Fitting a nanobody to the competence protein ComFB

The surface covered by this nanobody was a mostly helical patch of the competence protein ComFB, from Piscirickettsiaceae, with a mixture of charged, polar and nonpolar side chains.

Target sequence: MSDLESVHNFYEKKVFDEINDNYLKSGLTENQLADMACIALNRIPPKYIRYDIDMSFYMSGQEHHEVEERVKQAVKKAYKKIKKLDDVEE

Starting nanobody sequence: QVQLAESGGGLVQAGGSLRLSCAASGRGVSPLAMGWFRQAPGKERDFVAGIEIKSGSTYYADSVKGRFTITRDNYKNTLYLQMDSLKPEDTAVYYCKGLYRNLVTGEIFNVWGQGTLVTVSS

Folding the sequences together gives this model.
């Protein structure tokens, strides 16, 4: 197996989890939720890693909090942008 | 307030097996991830195995894959490490570590256990 296949952006799963946990009942379509994820990820500087659990165990509690806030704010801003575009198109 | 208490360490011959236990106690907290680390004399504390609580996904250091198995009993709040085919290089103090969320404040924090000594003789 190529070790390169394990490389990913640390924030992908976190953005997807935030959207799934807090925005599925927002009234947005699946395409709009995917667009929201793209917008949120483009607002966060990528952090490329191989294994999520390594980051989880080596980050401090403060670092964990900062990551959660960064994801939450990026997703919130992405949602507002999607809602603004949705209102204009209709 | 979370406390982690390891047990099950001891002296074992190469090729033998041990099972480590880590009992967690504390109120108002939820585990996010738990794992085992080990520290041989004069060396840094190294990752051995971990489990992500929500998904159940398990992870192992290359040096222990196929020999060690991490499990967790949700009802007893106890993390286990089954160590088979033990080698002298597995000799270390083994530490339990937990990543927790305080359910009142939302704060995320790490907790270490006190460690348990495993000695593998040839």
């Amino acid at each position: 197996m190529s070790d390169l296949e394990s490389v990913h952006n640390f924030y992908e799963k976190k953005v997807f989890d935030e959207i799934n946990d807090n925005y599925l009942k927002s009234g947005l379509t699946e395409n709009q939720l995917a667009d929201m994820a793209c917008i949120a990820l483009n607002r966060i500087p990528p952090k490329y890693i191989r294994y999520d659990i390594d980051m989880s165990f080596y980050m401090s509690g403060q670092e964990h909090h900062e990551v959660e806030e960064r994801v939450k704010q990026a997703v919130k801003k992405a949602y507002k942008k999607i809602k603004k575009l949705d209102d204009v198109e209709e | 307030q979370v406390q982690l208490a390891e047990s099950g360490g001891g002296l074992v011959q190469a090729g033998g097996s041990l099972r480590l236990s880590c009992a967690a106690s504390g109120r108002g907290v939820s585990p996010l991830a738990m794992g085992w680390f080990r520290q041989a004399p004069g060396k840094e504390r190294d990752f051995v195995a971990g489990i992500e609580i929500k998904s159940g996904s398990t992870y192992y250091a290359d040096s222990v894959k196929g020999r060690f198995t991490i499990t967790r009993d949700n009802y007893k709040n106890t993390l286990y490490l089954q160590m088979d085919s033990l080698k002298p290089e597995d000799t270390a103090v083994y530490y339990c570590k937990g990543l927790y969320r305080n359910l009142v404040t939302g704060e995320i924090f790490n907790v270490w256990g006190q460690g348990t000594l495993v000695t593998v003789s040839s």

All structures and binding effects here were computed, not measured, and should be read as predictions. Each step edited the baseline, meaning the best binder so far, beginning with a design that had no reliable position on the target. Numbering runs sequentially along each chain rather than by an antibody scheme, and CDR1 to CDR3 are the binder's variable loops.

Step 1 changed Gly50 to Thr in CDR2, and the predicted strength of binding shrank. Threonine added a branched, polar side chain where there had been none, but neither version could be placed confidently, so contacts offered no explanation.

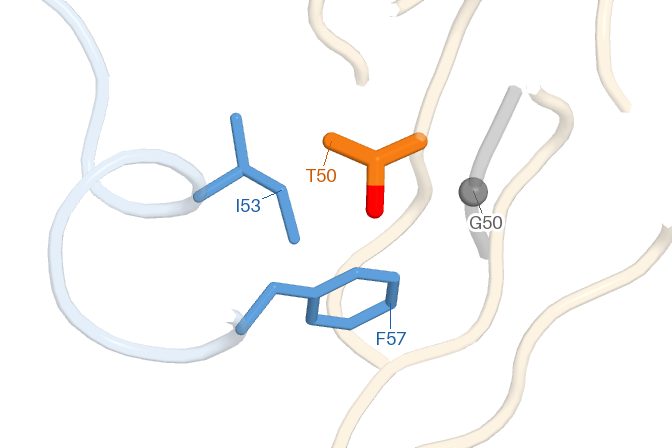
Gly50 to Thr, with the old residue in gray, the new in orange, and target Ile53 and Phe57 in blue. Dashes in these pictures mark polar contacts in a single prediction; the text follows the consensus of the predictions, so the two can differ.

Step 2, Gly50 to Leu, underperformed the baseline in the predictions. Again no dependable pose emerged. With both a polar and a nonpolar replacement losing, this position may have had little room for a side chain, and glycine stayed.

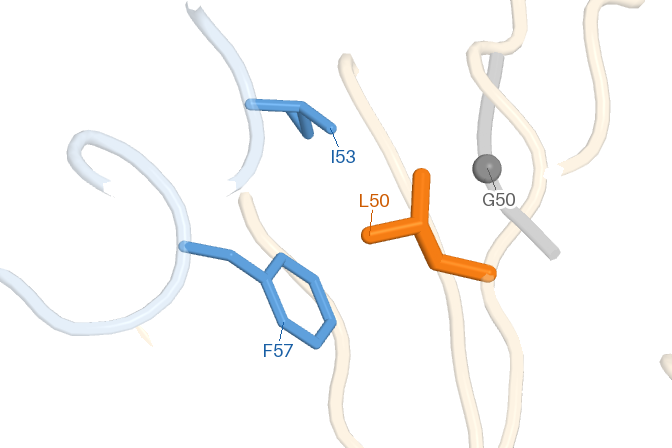
Gly50 to Leu, with target Ile53 and Phe57.

In step 3, given Ser55 to Asp in CDR2, predicted binding rose. The binder now took up a defined position, with the new carboxylate forming a salt bridge to target Lys13. Pairing opposite charges plausibly helped locate the loop, and Asp55 entered the baseline.

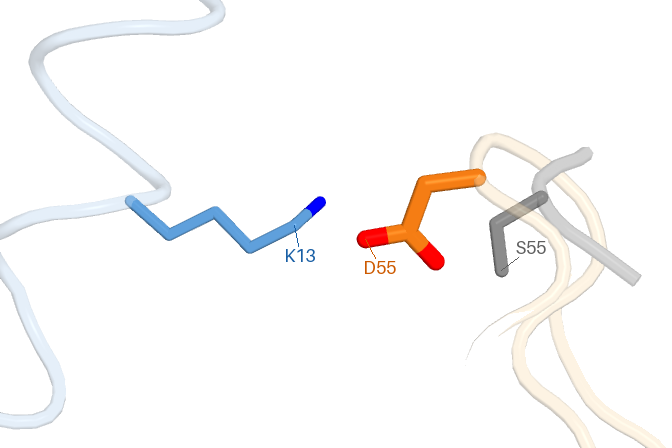
Ser55 to Asp, with target Lys13.

For the step 4 variant, with Ser30 to Ile, Ile108 to Ser and Asn110 to Phe, computed binding weakened. In CDR3, Ile108 had rested against target His64, and Asn110 had hydrogen-bonded to the backbone of target Met59. Ser30 in CDR1 had no regular partner. The pose became uncertain, possibly through loss of those CDR3 contacts, and the set was dropped.

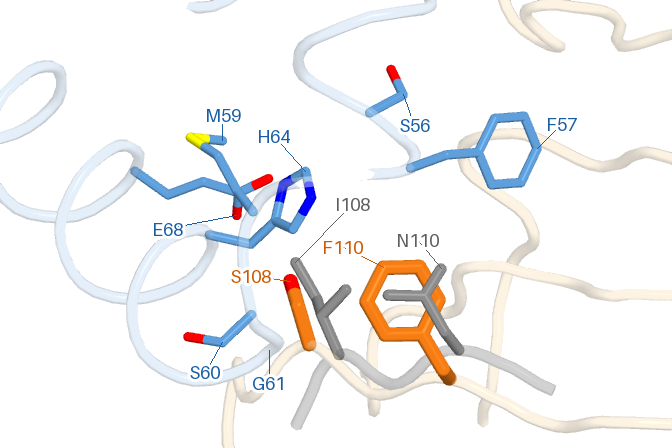
Asn110 to Phe and Ile108 to Ser, with target residues including Phe57, Met59 and His64.

Step 5 combined Val29 to Phe, Asn102 to Asp and Ile108 to Phe, and was predicted to outperform the baseline. Where isoleucine had reached only target His64, the broader ring lay against target Gly61, His64, His65 and Glu68. Binder positions 29 and 102 made no lasting contact before or after, and binder Asn110 lost its backbone hydrogen bond. Wider packing may have helped, but the gain belonged to the set, and all three edits were carried forward.

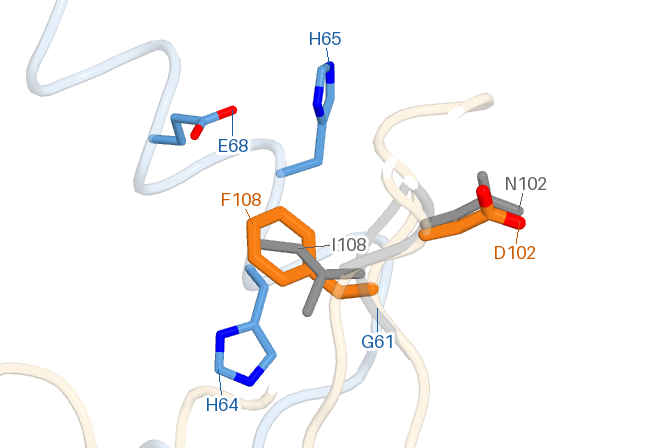
Ile108 to Phe and Asn102 to Asp, with target Gly61, His64, His65 and Glu68.

In step 6, given Phe108 to Arg, predicted binding dropped sharply. The binder no longer had a trustworthy pose. A flexible, charged chain apparently could not replace the ring against the helix, even with acidic target Glu68 nearby, so Phe108 remained.

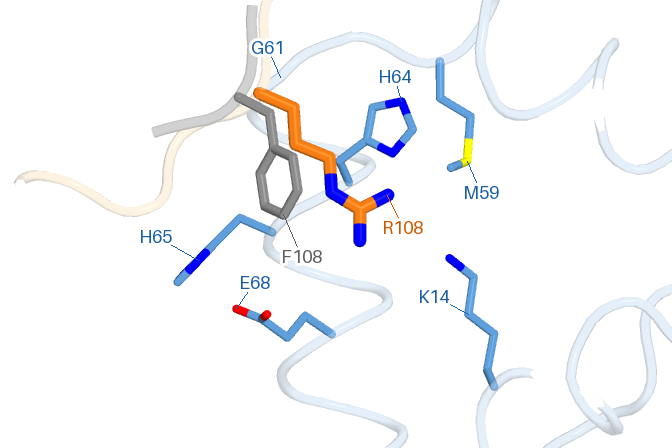
Phe108 to Arg, laid onto the earlier pose, with target residues including Gly61, His64, His65 and Glu68.

For the Lys97 to Leu variant in step 7, modeled binding weakened. Leucine still touched target Phe57 but could not donate lysine's hydrogen bond to that residue's backbone. Binder Phe108 also lost contact with target Gly61. The lysine, which was kept, seemed useful for both its hydrocarbon stem and its polar tip.

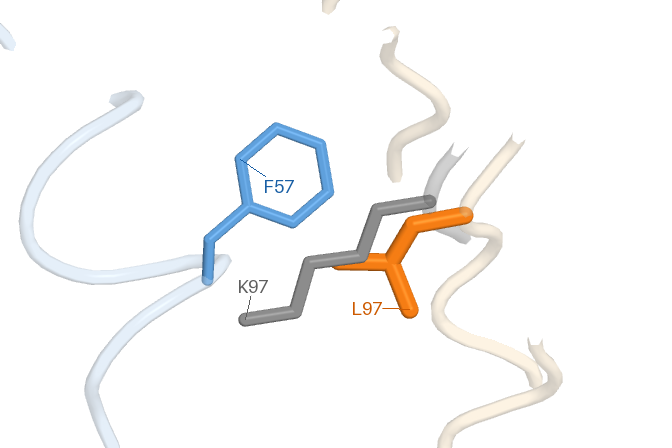
Lys97 to Leu, with target Phe57.

Step 8, Asn110 to His, beat the baseline in predicted binding. Asparagine had only grazed target Ser56, Phe57 and Met59, whereas histidine hydrogen-bonded to the Ser56 backbone and leaned on Phe57. A polar ring can do both jobs, which probably outweighed the loss of contact between binder Ala33 and target Phe57. His110 was adopted.

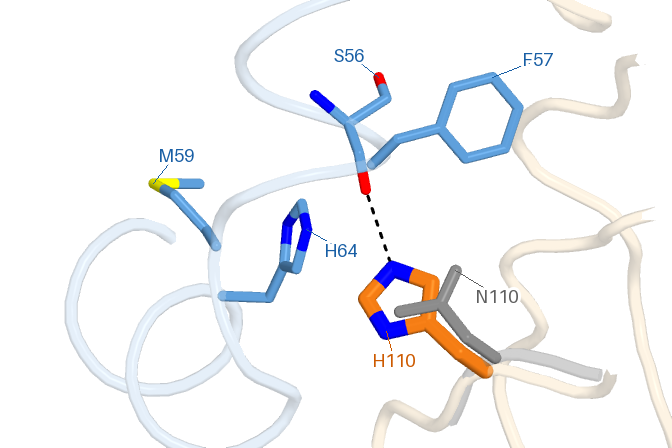
Asn110 to His, with target Ser56, Phe57, Met59 and His64.

In step 9, given Tyr59 to Pro, Leu99 to Gly and Phe108 to Trp, computed binding fell steeply. Binder Tyr59 had covered target Tyr51 and Ile53, while binder Leu99 had met target Ser56 and His64. The edits cut back both side chains and enlarged the ring at 108, leaving no reliable pose. Any of them could have been responsible, and none was kept.

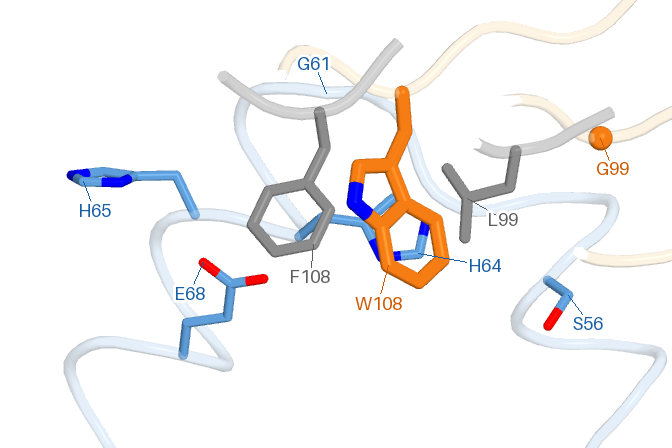
Phe108 to Trp and Leu99 to Gly, with target Ser56, Gly61, His64, His65 and Glu68.

For the Phe108 to Leu variant in step 10, predicted binding strength shrank greatly. Leucine reached target Gly61 and His64 but not His65 or Glu68. Binder Leu99 lost contact with target Ser56, and binder His110 switched its backbone hydrogen bond from target Ser56 to Met59. Nonpolar character alone seemed insufficient, and the broad, flat phenylalanine stayed.

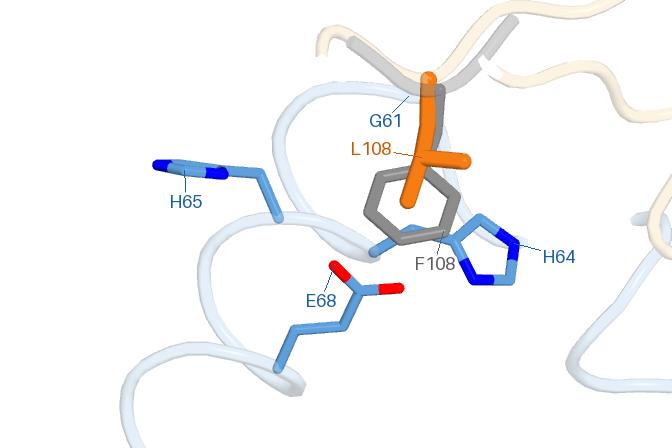
Phe108 to Leu, with target Gly61, His64, His65 and Glu68.

Step 11 combined Leu32 to Tyr, Asp55 to Ser and Val104 to Ser, and was predicted to underperform the baseline. Ser55 only brushed target Lys13, giving up the salt bridge, while the other two positions had no stable contacts in either form. Binder Glu52 also lost its hold on target Ile53 and Ser56 and sat near the like charge of target Asp52. This agreed with step 3, and the set was discarded.

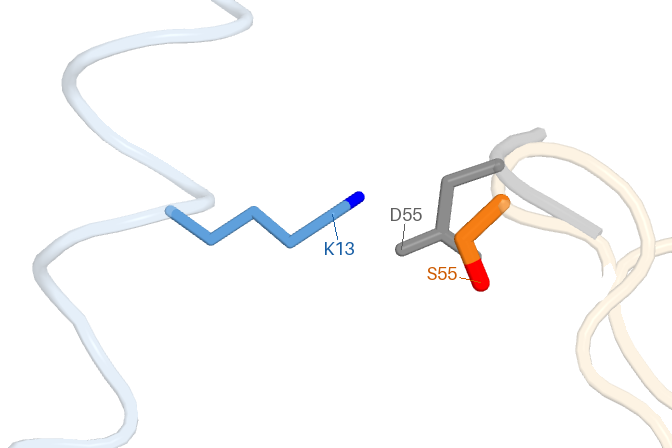
Asp55 to Ser, with target Lys13.

In step 12, given Tyr59 to Phe, modeled binding dropped. The edit removed only a hydroxyl group, and the ring still lay against target Tyr51 and Ile53. The contacts did not explain the loss, and tyrosine was retained.

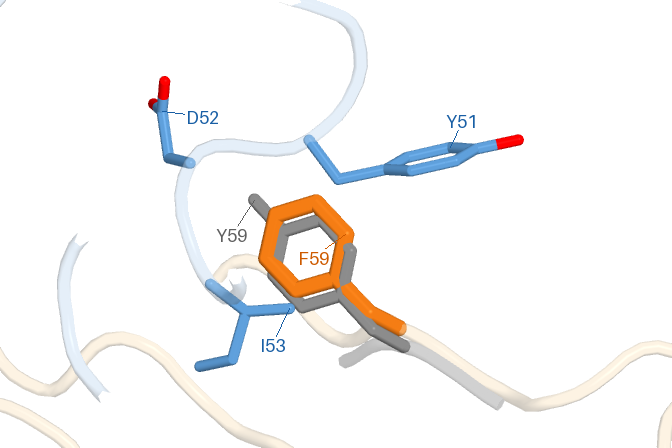
Tyr59 to Phe, with target Tyr51, Asp52 and Ile53.

For the step 13 variant, with Met34 to Phe, Lys54 to Asp and Phe108 to Tyr, expected binding weakened. Tyr108 kept the same partners, and position 34 remained marginal. Lys54 had touched target Asp17 and formed a salt bridge with target Asp21. Asp54 instead paired with target Lys13, which lost its bridge to binder Asp55. Binder Phe47 lost its packing on target Phe57, and binder Lys97 its hydrogen bond. The charge reversal was a plausible but unisolated cause, and the baseline stood.

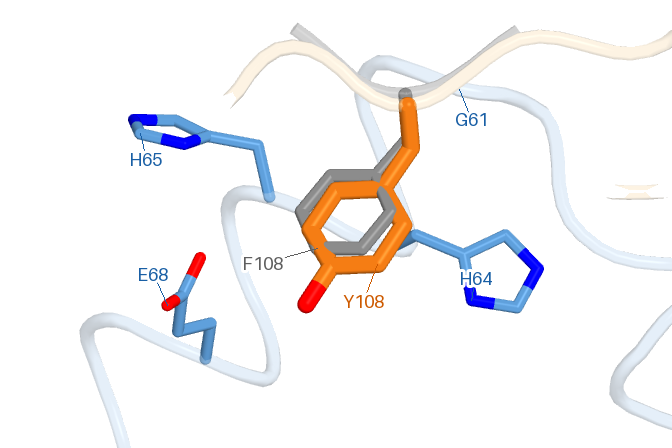
Phe108 to Tyr, with target Gly61, His64, His65 and Glu68.

Step 14, with Lys97 to Val, Leu99 to Phe and Phe108 to Asn, fell far below the baseline in the predictions. The original CDR3 residues had together contacted a stretch from target Ser56 to Glu68, and the variant could not be placed with confidence. Removing a hydrogen bond donor while reshaping two packing side chains was probably too disruptive, and the set was dropped.

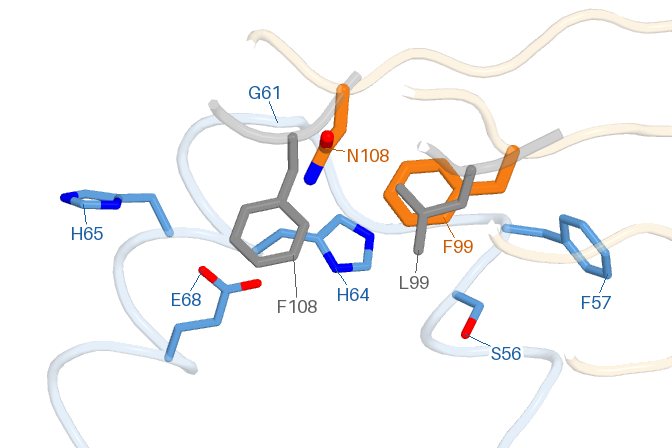
Leu99 to Phe and Phe108 to Asn, with target residues including Ser56, Phe57, His64 and Glu68.

In step 15, given Arg101 to Lys in CDR3, predicted binding rose. Both side chains formed a salt bridge with target Glu68, and the only new contact was elsewhere, between binder Glu52 and target Asp52. That did not clearly explain the gain. Lys101 joined the baseline.

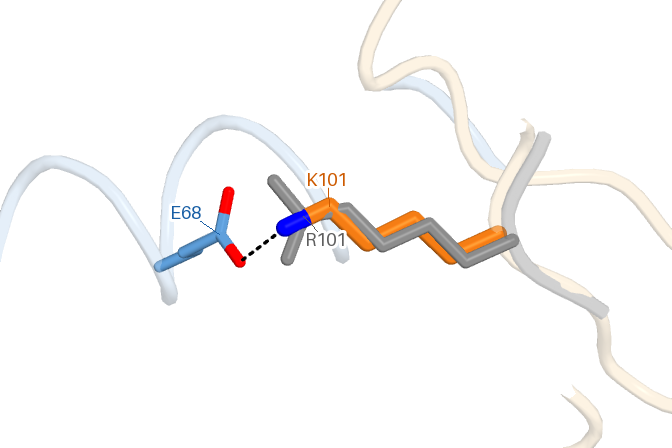
Arg101 to Lys, with target Glu68.

For the step 16 variant, with Glu52 to Ser, Tyr59 to Asn and Leu99 to Tyr, computed binding strength shrank greatly. Binder Glu52 had rested on target Asp52 and Ile53 and hydrogen-bonded to target Ser56. No dependable pose survived, so none of the edits' new contacts could be read. The shorter CDR2 side chains may have uncovered target Ile53, or Tyr99 may have crowded target Ser56 and His64. The baseline was unchanged.

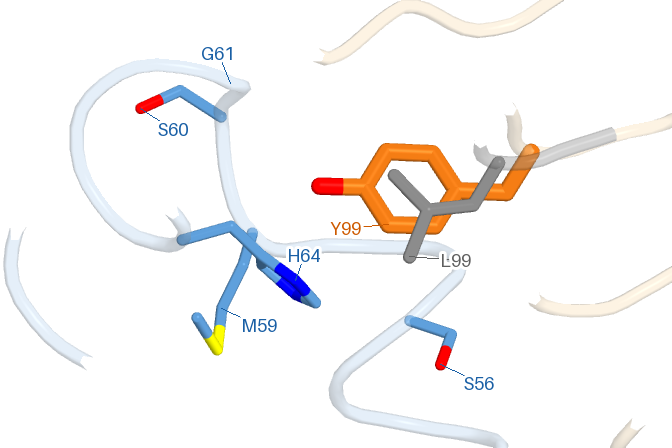
Leu99 to Tyr, with target Ser56, Met59, Ser60, Gly61 and His64.

Step 17, Lys101 to Ser, underperformed the baseline in modeled binding. Short, neutral serine lost the salt bridge to target Glu68 and found no steady substitute. This suggested that a long, positive side chain was useful here, and lysine stayed.

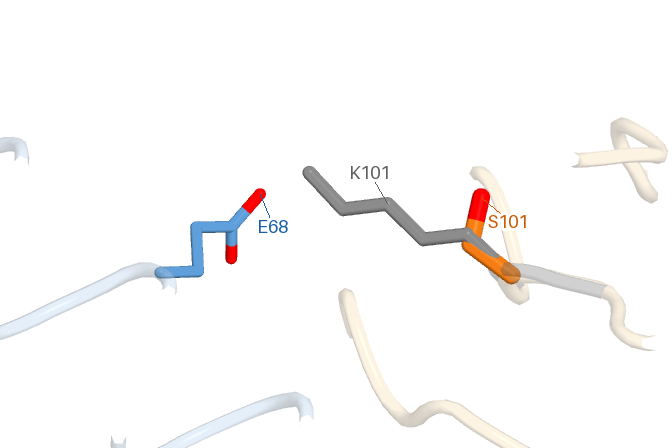
Lys101 to Ser, with target Glu68.

In step 18, given Gly35 to Asp, Leu99 to Ile and Phe108 to Leu, predicted binding dropped sharply. The pose became uncertain. Aspartate put a charge where glycine had skimmed target Phe57, and isoleucine moved the branch point of a side chain that had met target Ser56 and His64. Since Leu108 alone had already been very costly, the other two edits could not be judged, and none was kept.

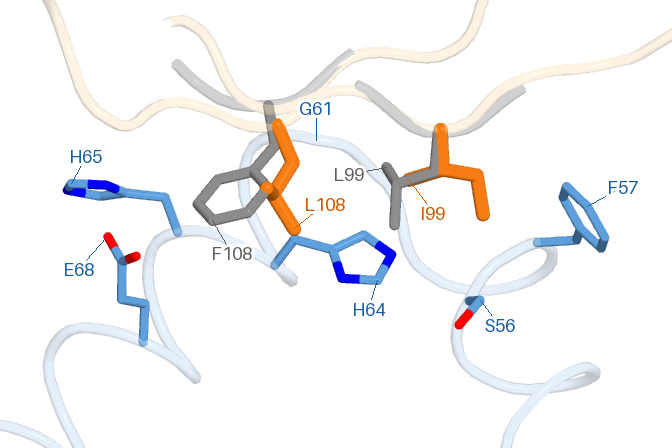
Phe108 to Leu and Leu99 to Ile, laid onto the earlier pose, with target residues including Ser56, Phe57, His64 and Glu68.

For the Glu52 to Arg variant in step 19, the expected strength of binding shrank greatly. Arginine lost the packing against target Asp52 and Ile53 and the hydrogen bond to target Ser56, and brought its positive charge close to target Lys13. Binder His110 again moved its hydrogen bond from target Ser56 to Met59. Repulsion and lost contacts probably both contributed, and glutamate remained.

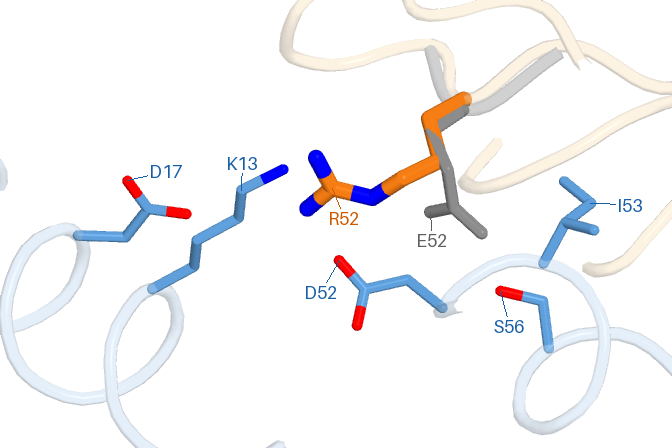
Glu52 to Arg, with target Lys13, Asp17, Asp52, Ile53 and Ser56.

The best design overall was the baseline from step 15, carrying Val29 to Phe, Ser55 to Asp, Arg101 to Lys, Asn102 to Asp, Ile108 to Phe and Asn110 to His. It had a confidently modeled interface and was predicted to bind far better than the start.

Final nanobody sequence: QVQLAESGGGLVQAGGSLRLSCAASGRGFSPLAMGWFRQAPGKERDFVAGIEIKDGSTYYADSVKGRFTITRDNYKNTLYLQMDSLKPEDTAVYYCKGLYKDLVTGEFFHVWGQGTLVTVSS

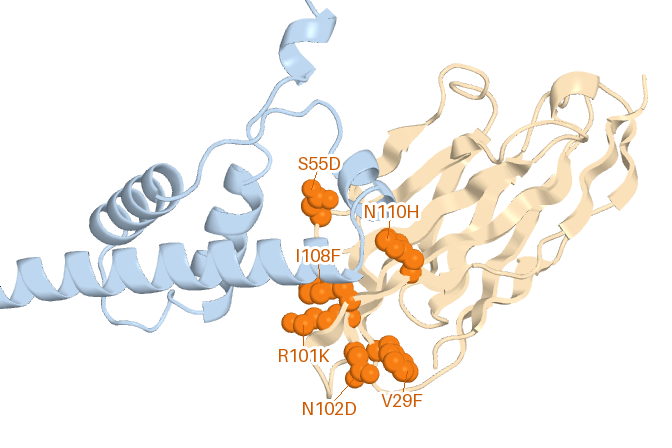
The whole final complex, with the target in pale blue, the binder in pale orange, and side chains that differ from the start as orange spheres.

Against this target, the predictions favored phenylalanine at binder position 108, spread across target Gly61, His64, His65 and Glu68, with binder Leu99 packing alongside. They also favored surrounding target Phe57. Binder Ala33 and framework residues Phe37 and Phe47 touched it in the final model, while binder Lys97 and His110 combined packing with hydrogen bonds to the target backbone. Over target Tyr51 and Ile53, tyrosine was preferred to phenylalanine at binder position 59.

Around this core, the favored charges were largely complementary: binder Lys101 with target Glu68, binder Lys54 with target Asp17 and Asp21, and binder Asp55 with target Lys13, although that last pair showed only packing in the final model. Binder position 52 was best served by glutamate, reaching target Ile53 and Ser56.

The changes to avoid most clearly, according to the predictions, were leucine or arginine at binder position 108 and arginine at 52. Replacing Gly50 with threonine or leucine, tested only in the starting design, was also disfavored, as was removing the polar ends of binder Tyr59, Lys97 or Lys101.